The target was shikimate kinase from Bacilli, with this sequence: MVKVLLTGMSGVGKSTILKQISKSYSHSIDLDYDGWIHMDDMSNDRKMDTNRIINYIQKYNDEDIFFSGTTINQKEIYPYLDFIITLTAPIEIMHERILSRENNSFGKSNHDWEKIKNDKREFEQLIMKSSDFVISTDKIANDIVDEIYNRVGLNNNNL

The starting binder was a nanobody (VHH) of 120 residues: EVQLVESGGGVVQPGRSLRLSCAASGFAFIYRDFHWVRQAPGKGLEWIGNIGYDGNTNYNPSLKSLVTISRDDSTNTLYLQMNSLRAEDTAIYYCARSTLLSSIENIRYWGKGTLVTVSS

The site centred on target residues Y78 to I84, a stretch running from a helix through a short loop into a strand. Around it lay the target's K75, S130 to D132, I57, Q58 and N61, along with M1, V2, V152 and G153 near the ends of the chain. Nothing here was measured: all structures and binding effects were computational predictions.

Each variant was compared with the baseline, meaning the best design up to that point. The first baseline was the starting nanobody, which could not be placed on the target with confidence.

Once R32K was in the sequence, predicted affinity was higher. The nanobody now had a defined position, with K32, in its CDR1 loop, forming a salt bridge to target D132. Arginine is positive too, so charge alone did not explain the gain. This variant became the baseline.

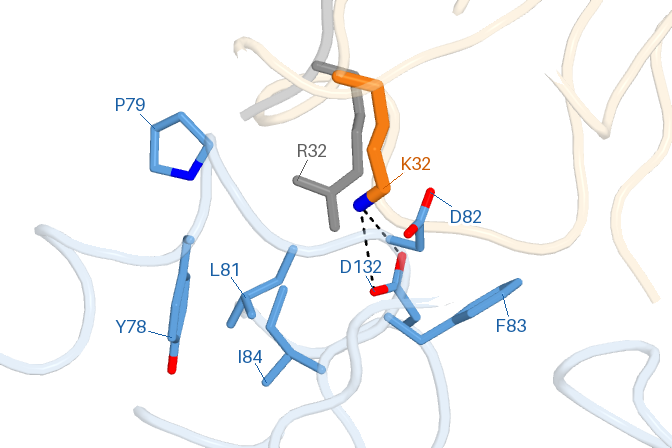
R32K near target D82, I84 and D132, with the old side chain in gray, the new one in orange and target residues in blue. The close-ups each come from a single predicted structure, whose polar contacts are dashed; some don't hold up in repeat predictions, and the text doesn't count them.

With A28T/K32R/Y53P, the binder was expected to bind more tightly. R32 kept the salt bridge and added hydrogen bonds to the backbone of target Y78, L81 and D82, while T28 added one to the backbone of target S131. In CDR2, P53 rested against target P79 as the tyrosine had. The new bonds may have outweighed two lost contacts, binder R97 with target F83 and binder Y109 with target V152. All three substitutions were carried forward.

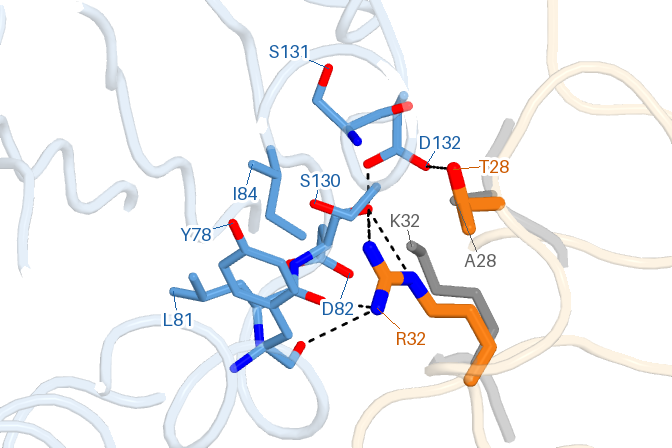
K32R and A28T beside target Y78, L81, D82, S131 and D132.

The R32K/L101P/N106T variant lost much of its predicted affinity, had no reliable pose and was dropped. In the baseline's CDR3, L101 had packed against target I57, Q58 and Y80 and made a backbone hydrogen bond to target N61, whereas N106 had no steady partner. Proline has less reach than leucine and constrains the backbone, making it a plausible culprit, though it was not tested alone.

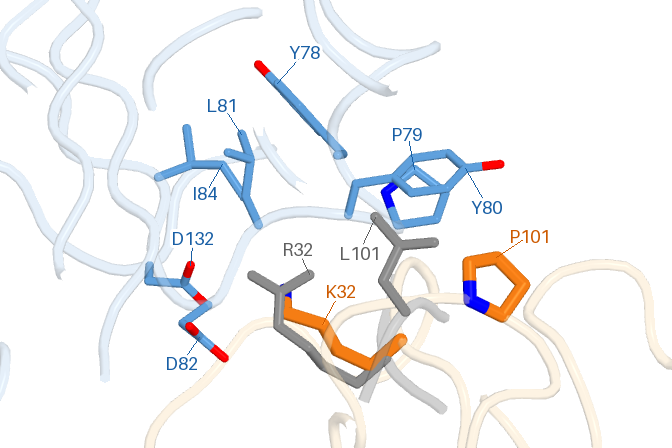
R32K and L101P with target Y78 to D82 and D132.

When R32Y was assessed, its computed binding was far weaker than the baseline's, and its position on the target became uncertain. A neutral tyrosine cannot replace arginine's salt bridge to target D132, and its single hydroxyl would be unlikely to reproduce the hydrogen bonds to the target backbone. The baseline kept its arginine.

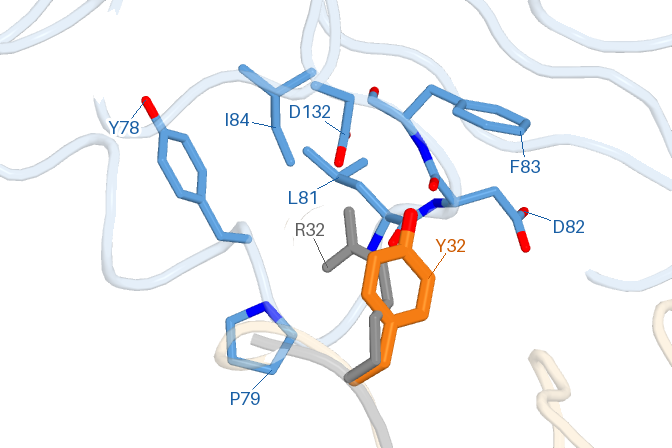
R32Y laid onto the earlier design's pose, near target Y78, L81, D82 and D132.

Once F27R/N106V was introduced, modelled affinity was much lower, with no convincing complex, and the pair was discarded. Binder F27 had only grazed target D132, and N106 had made no lasting contact, so the interface did not explain the loss. The phenylalanine may have helped support the shape of CDR1.

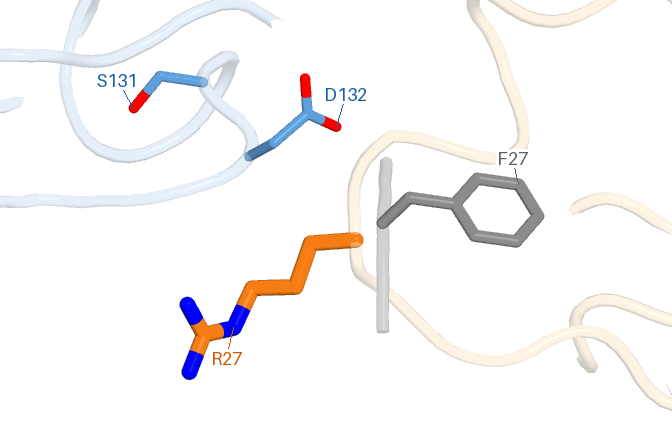
F27R laid onto the earlier design's pose, beside target S131 and D132.

With F27Y/L101H/R108A, the binder was expected to bind far less tightly and could not be placed reliably. Binder F27 had been a marginal contact, as had R108, which brushed target M1, V2, V152 and G153. That pointed tentatively to L101H, since a polar histidine may suit the surface of target I57 and Y80 less well than leucine. The baseline stood.

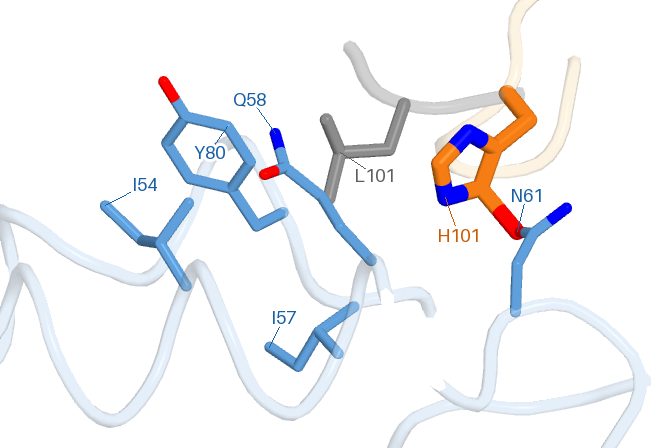
L101H among target I57, Q58, N61 and Y80.

The T28A/R32K/D33T variant gained predicted affinity and became the baseline. A28 kept its backbone hydrogen bond to target D132 and K32 kept the salt bridge, although the bonds from T28 and R32 to the target backbone disappeared. Binder position 33 had no steady contact before or after, so the contacts offered no clear explanation. Removing a negative charge may have helped CDR1 approach the acidic target residues D82 and D132.

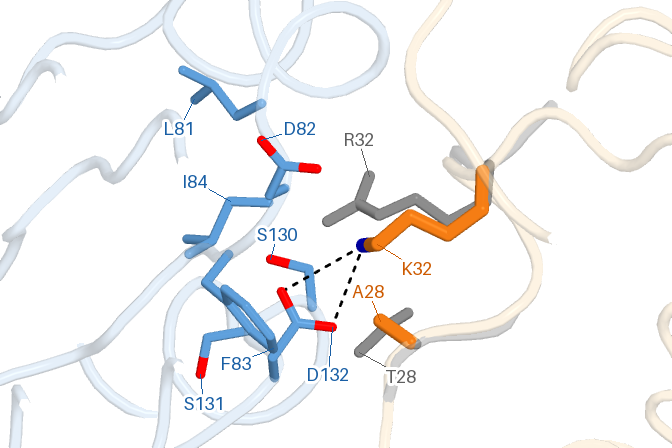
R32K and T28A near target D82, S131 and D132.

Assessed for binding, K32H was predicted to be far weaker than the baseline and was not kept. No dependable pose remained. Histidine is shorter than lysine and mostly uncharged at neutral pH, making it a poor partner for target D132. Together with R32Y, this suggested that binder position 32 needed a long, positive side chain.

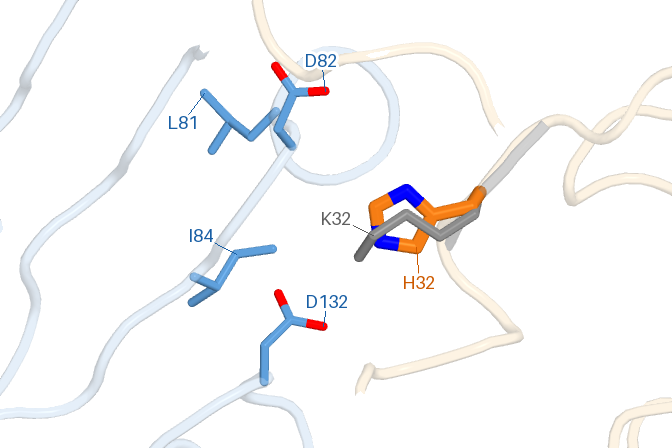
K32H laid onto the earlier design's pose, near target L81, D82, I84 and D132.

Once P53F/S102Y was in place, predicted affinity was higher, and both substitutions joined the baseline. F53 still packed against target P79, and aromatic faces generally pair well with proline rings. Binder Y31 also gained contact with target P79 while leaving target S130. Binder S102 had skimmed target N61, but Y102 found no steady partner. Better packing around the target proline was a reasonable explanation, although neither substitution was isolated.

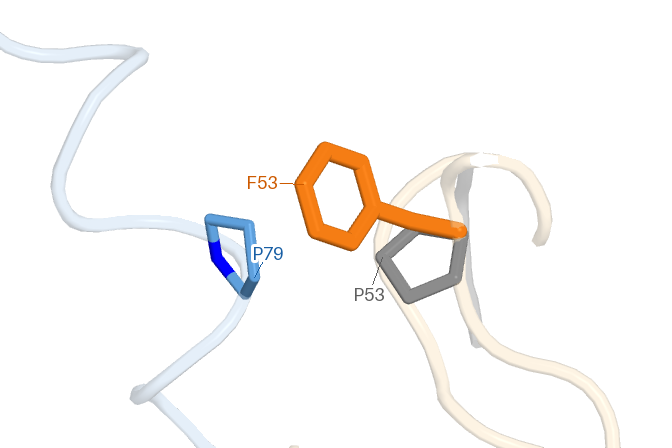
P53F beside target P79.

With Y31I/T99A, the binder was expected to bind much less tightly, and its placement was unresolved. Y31 had lain against target K75, Y78 and P79, and T99 against target Y80, L81 and D82. Both replacements were smaller and lacked a hydroxyl, so either could have loosened the fit along the centre of the site. Neither was retained.

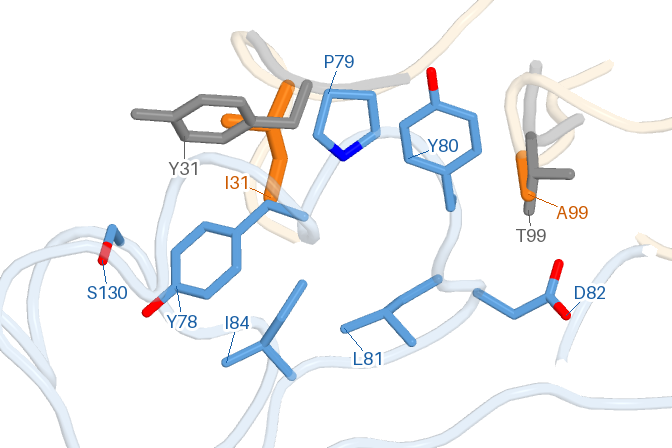
T99A and Y31I along target Y78 to D82.

The T99V/N106G variant suffered a large loss of computed affinity and was set aside. V99 touched the same target residues as threonine, and position 106 still had no steady contact, but binder Y31 lost target P79 and binder L101 lost target I57. Valine resembles threonine without its hydrogen-bonding ability, while glycine makes a loop more flexible. Either might have unsettled CDR3.

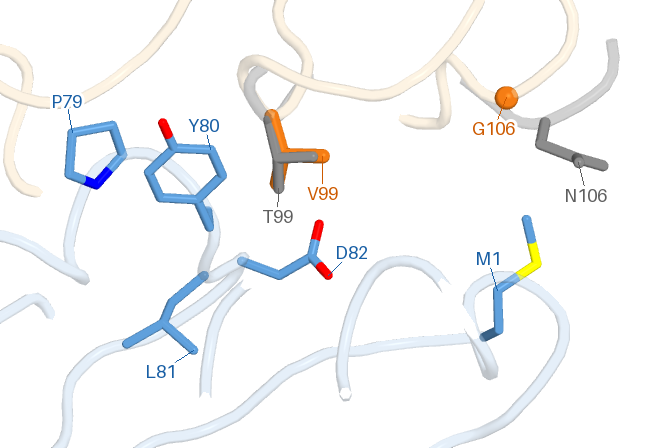
T99V and N106G with target M1, Y80, L81 and D82.

When R97Y was evaluated, its modelled binding fell far below the baseline's. R97, at the base of CDR3, had donated a hydrogen bond to the backbone of target D82. Tyrosine made only glancing contact with target D82 and F83, and the binder's framework residue V2 lost its packing against F83. The rigid ring probably could not place a donor where flexible arginine had, and R97 stayed.

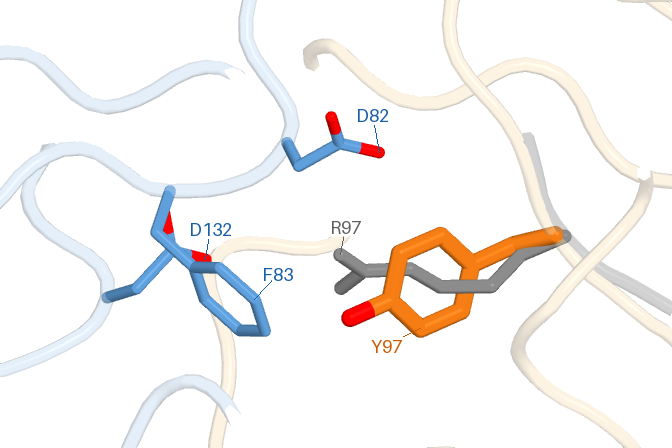
R97Y near target D82, F83 and D132.

Once L101I/R108S/Y109L was in the sequence, predicted affinity was much lower and no trustworthy pose emerged. In the baseline, which was retained, L101 packed against target I57, Q58 and Y80, R108 hydrogen-bonded to the backbone of target G153, and Y109 leaned on target F83. Altered branching, shorter reach and the loss of an aromatic ring could each have contributed.

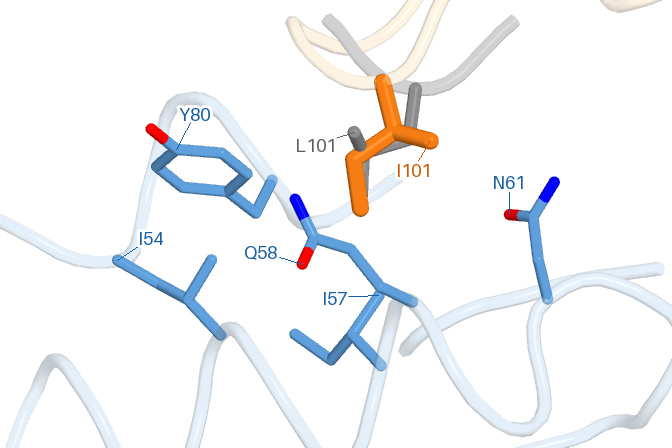
L101I among target I57, Q58, N61 and Y80.

With Y31W/R97E/Y109G, the binder was expected to bind far less tightly and had no clear position on the target. Tryptophan added bulk where Y31 had fitted against the target helix, glutamate put a negative charge near target D82, and glycine removed the ring that had met target F83. Their effects could not be separated, and none was carried forward.

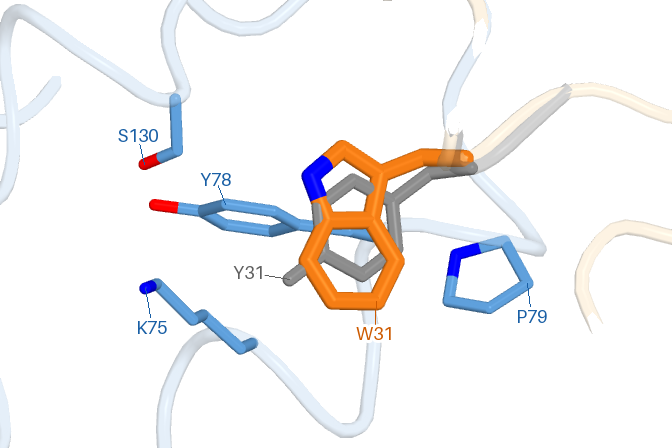
Y31W laid onto the earlier design's pose, beside target K75, Y78 and P79.

The A28I/F53Y/L100P variant lost a great deal of predicted affinity and was dropped. I28 extended its packing to target S130 and S131, and Y53 stayed on target P79. However, P100 lost the leucine's packing and backbone-to-backbone hydrogen bond with target P79, keeping only target Y80, while binder T99 lost target L81 and D82. Proline has no backbone NH to donate, which made L100P the likeliest cause.

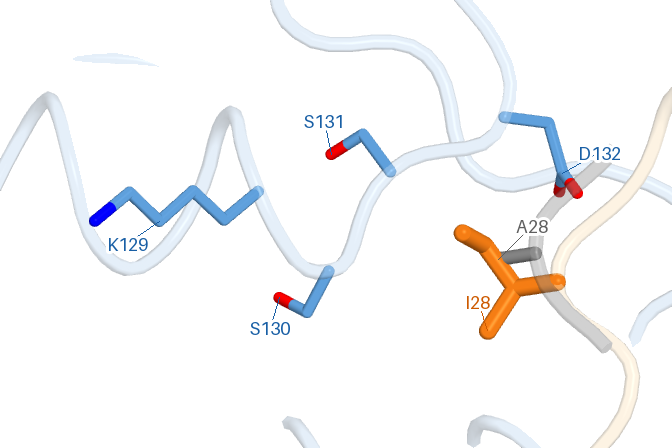
A28I beside target S130, S131 and D132.

Assessed against the baseline, A28V/K32R/T99A was predicted to bind less strongly and was not adopted. R32 bonded to the backbone of target Y78, L81 and D82, but this time made no salt bridge. Binder A99, Y31 and L101 lost target D82, P79 and I57, respectively. New contacts apparently did not compensate: V28 reached target S131, Y102 met target M1 and D82, and Y109 bonded to the backbone of target V152.

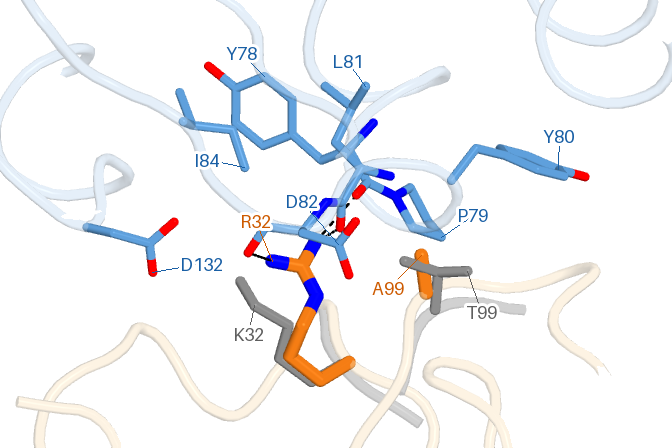
K32R and T99A with target Y78 to D82 and D132.

The best design overall was the baseline established by P53F/S102Y. It differed from the start by R32K/D33T/Y53F/S102Y and was predicted to bind far better, with moderate confidence in its modelled interface.

Its sequence was: EVQLVESGGGVVQPGRSLRLSCAASGFAFIYKTFHWVRQAPGKGLEWIGNIGFDGNTNYNPSLKSLVTISRDDSTNTLYLQMNSLRAEDTAIYYCARSTLLYSIENIRYWGKGTLVTVSS

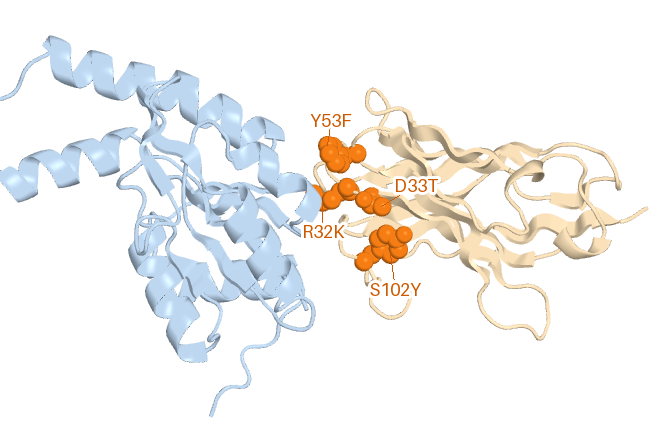
The whole final complex, with the target in pale blue, the binder in pale orange and side chains that differ from the start as orange spheres.

For this target, the predictions favored a long, positive side chain at binder position 32, paired with target D132. Lysine filled that role in the best design, while arginine's showing depended on the surrounding sequence. They also favored aromatic rings at binder positions 31 and 53 around target P79, and arginine at 97 to reach the backbone of target D82. Binder position 28 held target D132 through its backbone, so alanine sufficed.

Support for the rest of CDR3 came from combined substitutions and was less direct. It favored threonine at 99 and leucines at 100 and 101 to cover target P79 to D82, I57 and Q58, with R108 reaching target G153 and Y109 joining the binder's V2 on target F83. The changes to avoid, by these predictions, were neutral rings at binder positions 32 and 97, proline at 100 or 101, and smaller side chains where the nanobody packed against the centre of the site.